Scientist: The site on this DUF2187 domain-containing protein mixes lysines and carboxylates with hydrophobic side chains and strand backbone. An antibody Fv has to complement all of these, and covering a charge costs it favorable contact with water.

The target is MSEENREEKKKKFGFYHRKGEKIKVVFKDGKAVTGTLLWVPPYEVIIETEDGKELTIFKHAIKYVYVLD

The starting Fv is VH: QVQLVQSGAEVKKPGASVKVSCKASGYTFDPFDLSWVRQAPGQGIEWMGWIDTDADDTNYAQKVQGRVTMTTDRSTSTAYMDLRSLRSDDTAVYYCAREGIVVYVGDKVYYYRDVWGQGTTVTVSS VL: DVVMTQSPLSLPVTLGQPASISCRSSQSLQNSFGINYLNWFQQRPGQSPRRLIYKASNRDSGVPDRFSGSGSGTDFTLKISRVEAEDVGFYYCMQSLSDSYTFGGGTKVEIK

Predicted structure:
Amino acid sequence: MSEENREEKKKKFGFYHRKGEKIKVVFKDGKAVTGTLLWVPPYEVIIETEDGKELTIFKHAIKYVYVLD
Amino acid sequence: QVQLVQSGAEVKKPGASVKVSCKASGYTFDPFDLSWVRQAPGQGIEWMGWIDTDADDTNYAQKVQGRVTMTTDRSTSTAYMDLRSLRSDDTAVYYCAREGIVVYVGDKVYYYRDVWGQGTTVTVSS
Amino acid sequence: DVVMTQSPLSLPVTLGQPASISCRSSQSLQNSFGINYLNWFQQRPGQSPRRLIYKASNRDSGVPDRFSGSGSGTDFTLKISRVEAEDVGFYYCMQSLSDSYTFGGGTKVEIK
């Protein structure tokens, strides 16, 4: 990541407090998927894609998550 | 310094094509979506499309669908917008823009602002 | 496409006085979780645009607190509590609820 505009803070609840927001999930293999964050159970992230599909994503596969503004 | 630097002004004839480049520097290219917009002389801003730099997915505005192609070259951190079959009403200043995002990496959070290129004037005249 | 309508088109203001710009969308910009995907951009004369407000009411970093956004659904307002000389330029709302973004027609703010 670039050093620009970087802000660091300890997460209190991670990104799961962002329910309803558009997010992009980047996997450890470099692939990505975008959707609306629906729910963050203990081991999964559940999103709804723009075409209405619900995806269950296992957290261990995730490299990082972007929240789209 | 974070910036997007666009290619220089272009003068074209109707029916020709133009390819505008947008080179990113001072930040990591991959996590950010890029939008292209244009602004005709004395007019407002018109969105043309965005490209997802991670997936190379694109979405184009209906008005330019079929005439525009947006691409990236990750090795040079450069985005391109190719507009074909130019008409006089394509005369505008063209901007690329990096969208703002919030990134979660493990337990850390990073905030990034939108960043805009300086603009590229494209003039289409007989 | 979502149509974005701004008013007024031109807004002459006296320095130090408040300014208010309206933006109305043809469809609700609120998603099922209550988040409004409405953005405000500023374009100073001769410059590239920059975002001021995202998600209807959140100021971007570096934006003075005299700028505030409000509204929900189809009706949104950008307010400048005390206009300064550097605030001259054009202001645009933009919806990002759909993947096909659309801008309002713009509002010119100028000092009278």

Colleague: All structures and effects here come from comparing computed models, not from measurement. Numbering is sequential along each chain; HC and LC mark the binder's heavy and light chains, and unmarked residues are the target's.

Scientist: Help me understand how HC Y104R and Y112S with LC S96F and D99L affect recognition.

Colleague: Predicted recognition suffers, and the mutant has no reliable placement. In the starting design, HC Y104 in CDR-H3 lies against G14, F15 and V67, hydrogen-bonds to R18 and pairs backbones with V65. Arginine may suit that largely nonpolar patch badly, but the other substitutions could contribute.

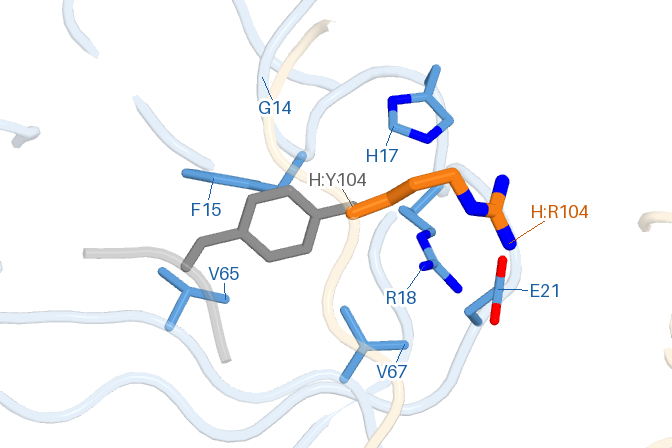
HC Y104R near target F15, R18 and V67, with old side chains gray, new ones orange and target residues blue. These views use one predicted model apiece and draw its polar contacts as dashes; the discussion ignores those that don't recur across predictions.

Scientist: Might the mutant with HC T28F and G106D bind more poorly?

Colleague: Yes, poorer binding is expected. HC T28 in CDR-H1 has no lasting contact to lose, while HC G106 in CDR-H3 hydrogen-bonds to K11 through its backbone. The mutant's position is too uncertain to explain the decline.

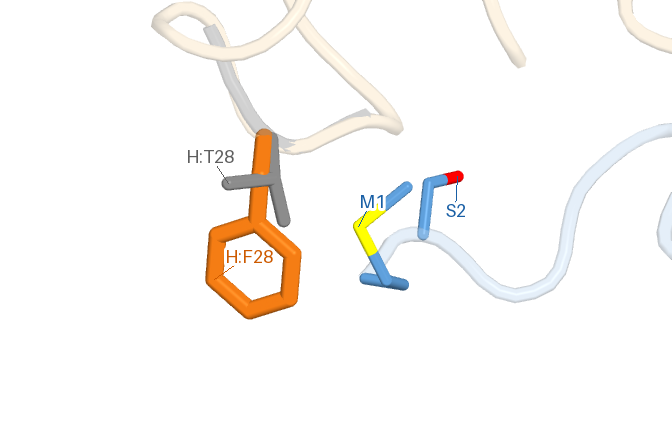
HC T28F near target M1 and S2.

Scientist: Will HC V109Y with LC F33H let the binder engage more strongly?

Colleague: No, less strongly by prediction, and without a dependable arrangement. HC V109 only grazes the target, but LC F33 in CDR-L1 covers K19, G20, T36 and L38. A smaller, more polar histidine may cover them less well.

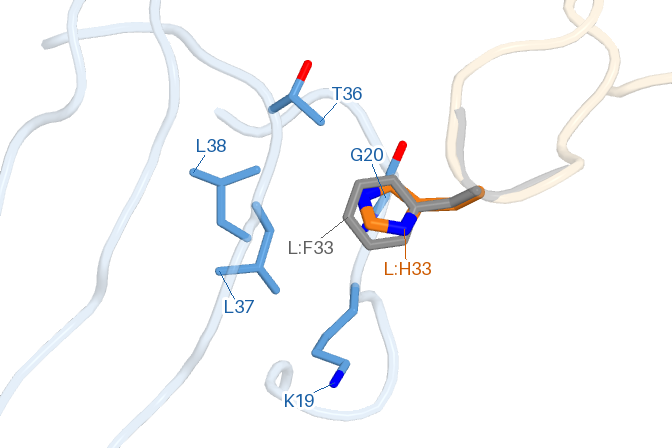
LC F33H near target K19, G20, T36 and L38.

Scientist: Does binding get worse or better with HC T28V, R98K and Y104D?

Colleague: Worse, most likely, and the modelled placement is again uncertain. HC R98 forms a salt bridge with E4, which lysine could in principle keep. I suspect aspartate more, since it puts a charge where a ring meets F15 and V67. The starting design remains the incumbent.

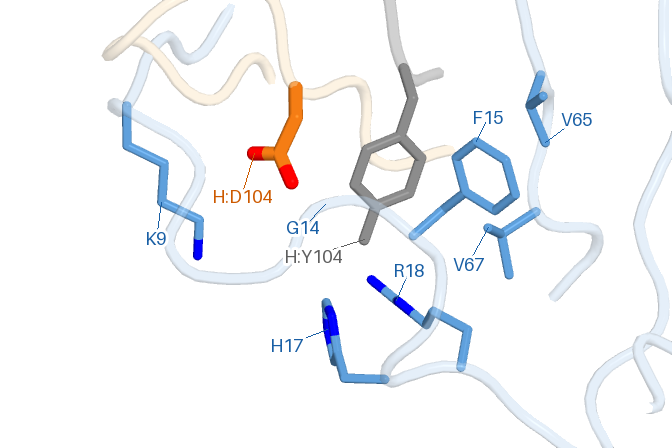
HC Y104D near target F15, R18 and V67.

Scientist: Is the interaction likely to be reinforced by HC D52L and G100R?

Colleague: Yes, the prediction is for strong reinforcement. In CDR-H2, leucine trades aspartate's salt bridge with K24 for nonpolar contact with K24 and Y66. HC W50 also settles against K24, and HC D54 switches its salt bridge from K24 to K63. HC R100, like the glycine before it, only brushes D69. Lysine's long hydrocarbon stem may favor a hydrophobic neighbor here, though neither substitution appears alone. This mutant becomes the incumbent.

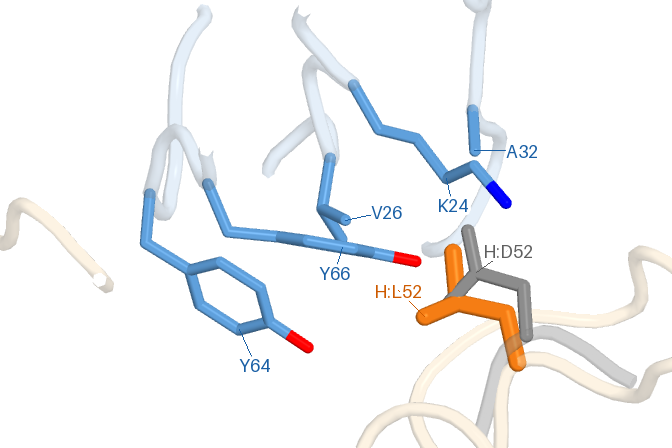
HC D52L near target K24, V26 and Y66.

Scientist: What do HC T28S, V102I, Y111R and Y112R do to recognition?

Colleague: Predicted recognition looks essentially the same. HC I102 keeps valine's backbone hydrogen bond with V67, and HC R112 turns contact with N5 into a hydrogen bond. HC R111 gains a salt bridge with E8 but approaches the positive R6 and R18, so attraction and repulsion may cancel. The incumbent stays.

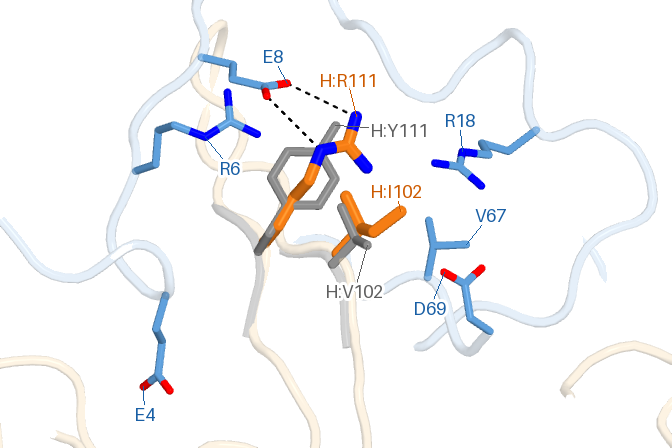
HC Y111R and V102I near target R6, E8, R18 and V67.

Scientist: Might HC V102I, D107N and Y112R be expected to weaken binding?

Colleague: No; modelled binding is similar, and the incumbent holds. The bond to V67 survives again, plausibly because it uses only the main chain. HC 107 stays peripheral, and HC 112 gives up N5 for a glancing contact with E4.

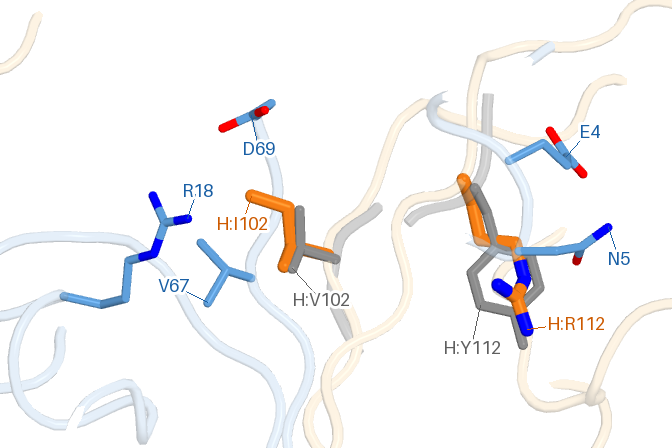
HC V102I and Y112R near target E4, N5 and V67.

Scientist: Will HC A55Y and V109H with LC S96W strengthen engagement?

Colleague: No, weaker engagement is predicted. HC H109 reaches K11 and F13 as well as E8, and LC W96 in CDR-L3 adds contact with K22, L68 and D69. However, HC Y55 finds no stable partner, and HC D54 loses K63 and Y64. Added bulk may gain contact in one place while disturbing the fit in another.

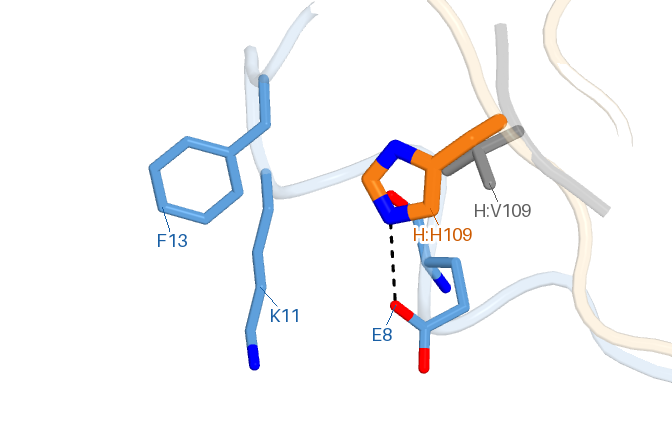
HC V109H near target E8, K11 and F13.

Scientist: Is binding worse or better with HC Y27I, L52F and Y104L plus LC L97F?

Colleague: Worse, according to the prediction. HC L104 keeps F15, V67 and the backbone bond with V65, but loses G14 and R18, perhaps because a branched side chain cannot cover what a flat ring does. HC F52 adds V26 while HC W50 loses K24, so CDR-H2 may share the blame.

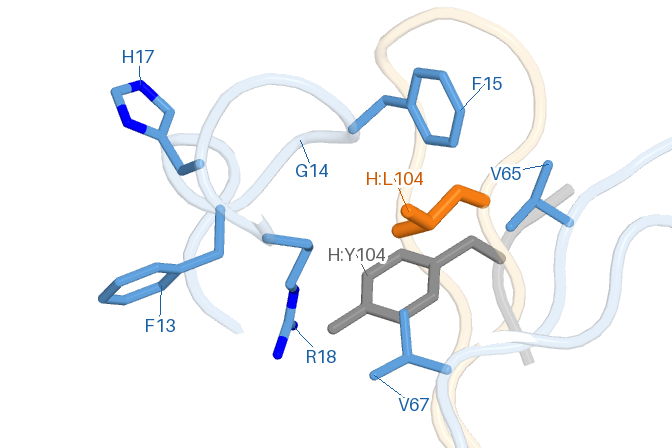
HC Y104L near target G14, F15, R18 and V67.

Scientist: Are HC I101G, Y104F and G106D likely to reinforce the interaction?

Colleague: Yes, it is likely reinforced in the model, making this the incumbent. HC F104 retains G14, F15, V67 and the V65 backbone bond, so the hydroxyl's bond to R18 seems dispensable. HC G101 gives up isoleucine's contact with Y66, while HC E99 gains a backbone hydrogen bond to Y66 and HC R100 a salt bridge with D69. Glycine may let the loop settle closer. HC D106 has no persistent partner, and the credit cannot be divided.

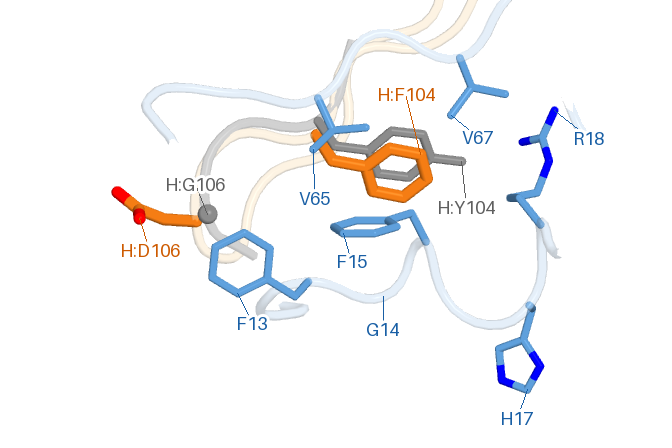
HC Y104F and G106D, with target G14, F15, R18 and V67.

Scientist: How is recognition affected by HC V102I, F104P and Y111R?

Colleague: Predicted recognition suffers badly, and no trustworthy complex emerges. The substitutions at HC 102 and 111 appear in an earlier neutral mutant, which points toward proline. It removes the aromatic ring, constrains the backbone and lacks an amide hydrogen, potentially disrupting the pairing with V65.

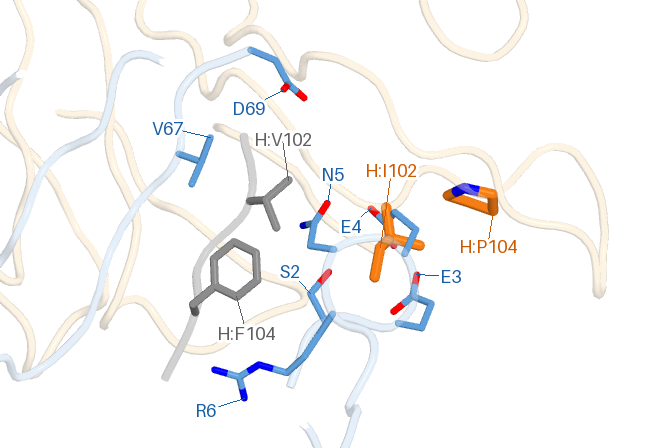
HC F104P and V102I, with target E4, N5, V67 and D69.

Scientist: Might the mutant with HC L52D, G101I, F104Y and D106G bind more poorly?

Colleague: Yes, poorer binding is expected. These reversions restore the K24 salt bridge at HC 52 and the Y66 contact at HC 101, and tyrosine hydrogen-bonds to H17 and R18. But the binder shifts, and HC E99 loses its bond to Y66. The extra polar contacts apparently do not compensate for the altered fit.

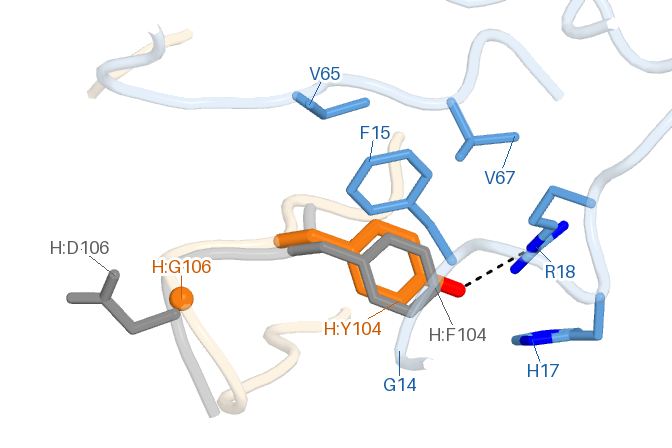
HC F104Y and D106G, with target F15, H17, R18 and V67.

Scientist: Will HC Y110V with LC F33W, Y54Q and D99E give stronger engagement?

Colleague: No, far weaker engagement is predicted. LC W33 loses K19, and LC E99 touches T34 but lacks aspartate's salt bridge with K22. The binder moves, also breaking the bridge from HC R100 to D69 and the bond from LC S98 to K22. Even conservative substitutions may misalign these contacts.

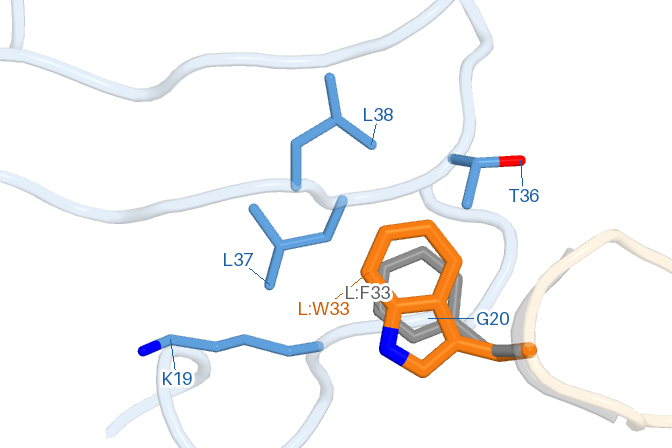
LC F33W near target K19, G20, T36 and L38.

Scientist: Do HC R98N and Y110R make binding worse or better?

Colleague: Most likely neither, in the model. In this incumbent, HC R98 has no lasting target contact and HC Y110 only skims N5. Neither replacement finds a partner, so little seems at stake, and the incumbent stays.

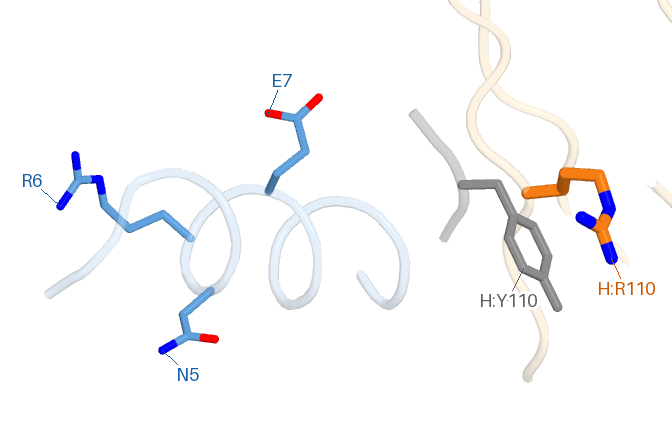
HC Y110R near target N5, R6 and E7.

Scientist: Is the interaction likely to be reinforced by HC D33A, D56S, D107N and R113Q?

Colleague: Yes, reinforcement is predicted, and this becomes the incumbent. HC A33 in CDR-H1 keeps Y66 but gives up the salt bridge with K24. HC 107 moves from K10 to K9, while HC 56 and 113 contribute little contact before or after. The contacts don't explain the gain, though removing a partly buried carboxylate could lower the cost of shedding water.

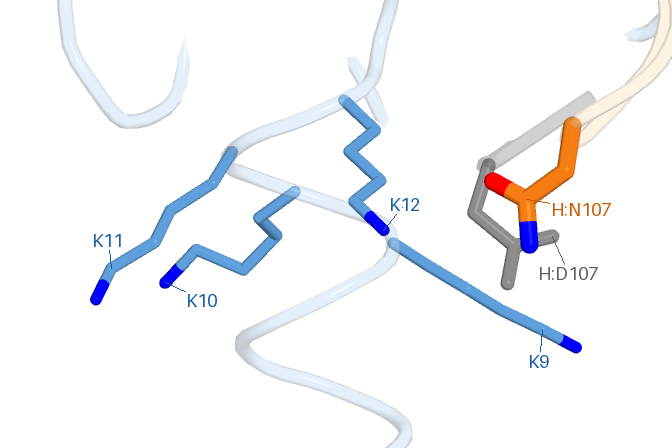
HC D107N near target K9, K10 and K11.

Scientist: What happens to recognition with HC R100N and LC F33L, S96H and Y101Q?

Colleague: Predicted recognition suffers greatly, and the binder shifts. Neutral HC N100 loses the salt bridge with D69. LC L33 keeps only G20, leaving K19, T36 and L38 behind. LC H96 adds a hydrogen bond to the backbone of D69, apparently too little to offset those losses.

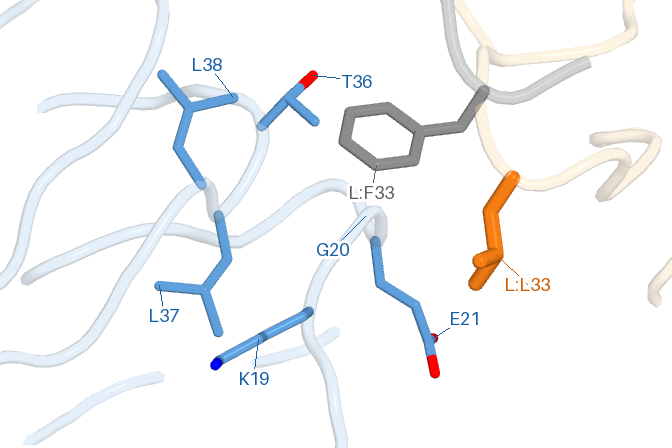
LC F33L near target K19, G20, T36 and L38.

Scientist: Might HC D54F and D57G be expected to weaken binding?

Colleague: Yes, weaker binding is expected. Where aspartate only grazes K63 and Y64, HC F54 lies against V26, K28, G30 and K63, but HC G57 loses contact with A32. Removing both acids near these lysines may cost attraction, and glycine may loosen CDR-H2; the contacts alone don't settle it.

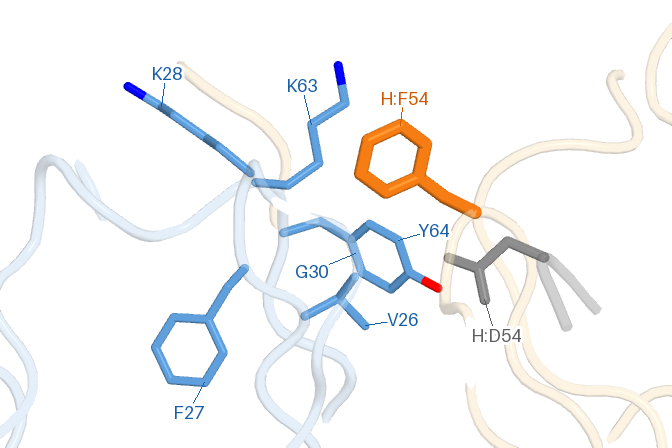
HC D54F near target V26, K28, G30 and K63.

Scientist: Which design comes out best overall?

Colleague: The incumbent carrying HC D33A, D52L, D56S, G100R, I101G, Y104F, G106D, D107N and R113Q, with LC unchanged. Its interface is confidently modelled, and it is predicted to bind far better than the starting design.

Its sequence is VH: QVQLVQSGAEVKKPGASVKVSCKASGYTFDPFALSWVRQAPGQGIEWMGWILTDASDTNYAQKVQGRVTMTTDRSTSTAYMDLRSLRSDDTAVYYCARERGVVFVDNKVYYYQDVWGQGTTVTVSS VL: DVVMTQSPLSLPVTLGQPASISCRSSQSLQNSFGINYLNWFQQRPGQSPRRLIYKASNRDSGVPDRFSGSGSGTDFTLKISRVEAEDVGFYYCMQSLSDSYTFGGGTKVEIK

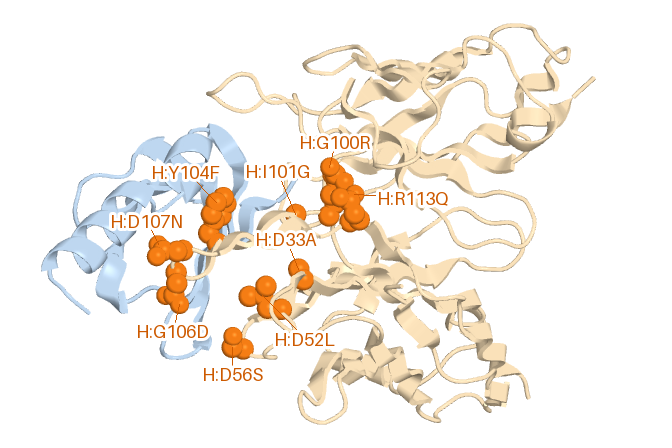
The final complex, with the target pale blue, the binder pale orange and side chains that differ from the start as orange spheres.

Scientist: What does this target want from a binder?

Colleague: The predictions favor a CDR-H3 that hydrogen-bonds along the strand from V65 to V67, with an aromatic ring, preferably phenylalanine, at HC 104 against G14, F15 and V67. They favor glycine at HC 101, arginine at HC 100 facing D69, and nonpolar side chains at HC 33, 50 and 52 around K24 and Y66. On the other chain, they favor LC F33 over K19, G20, T36 and L38, and an intact CDR-L3 holding K22 through backbone bonds and LC D99.

They argue against charge, leucine or proline at HC 104, replacing LC F33, and adding bulk merely to gain contact. Because the substitutions come in groups, each single preference remains an inference.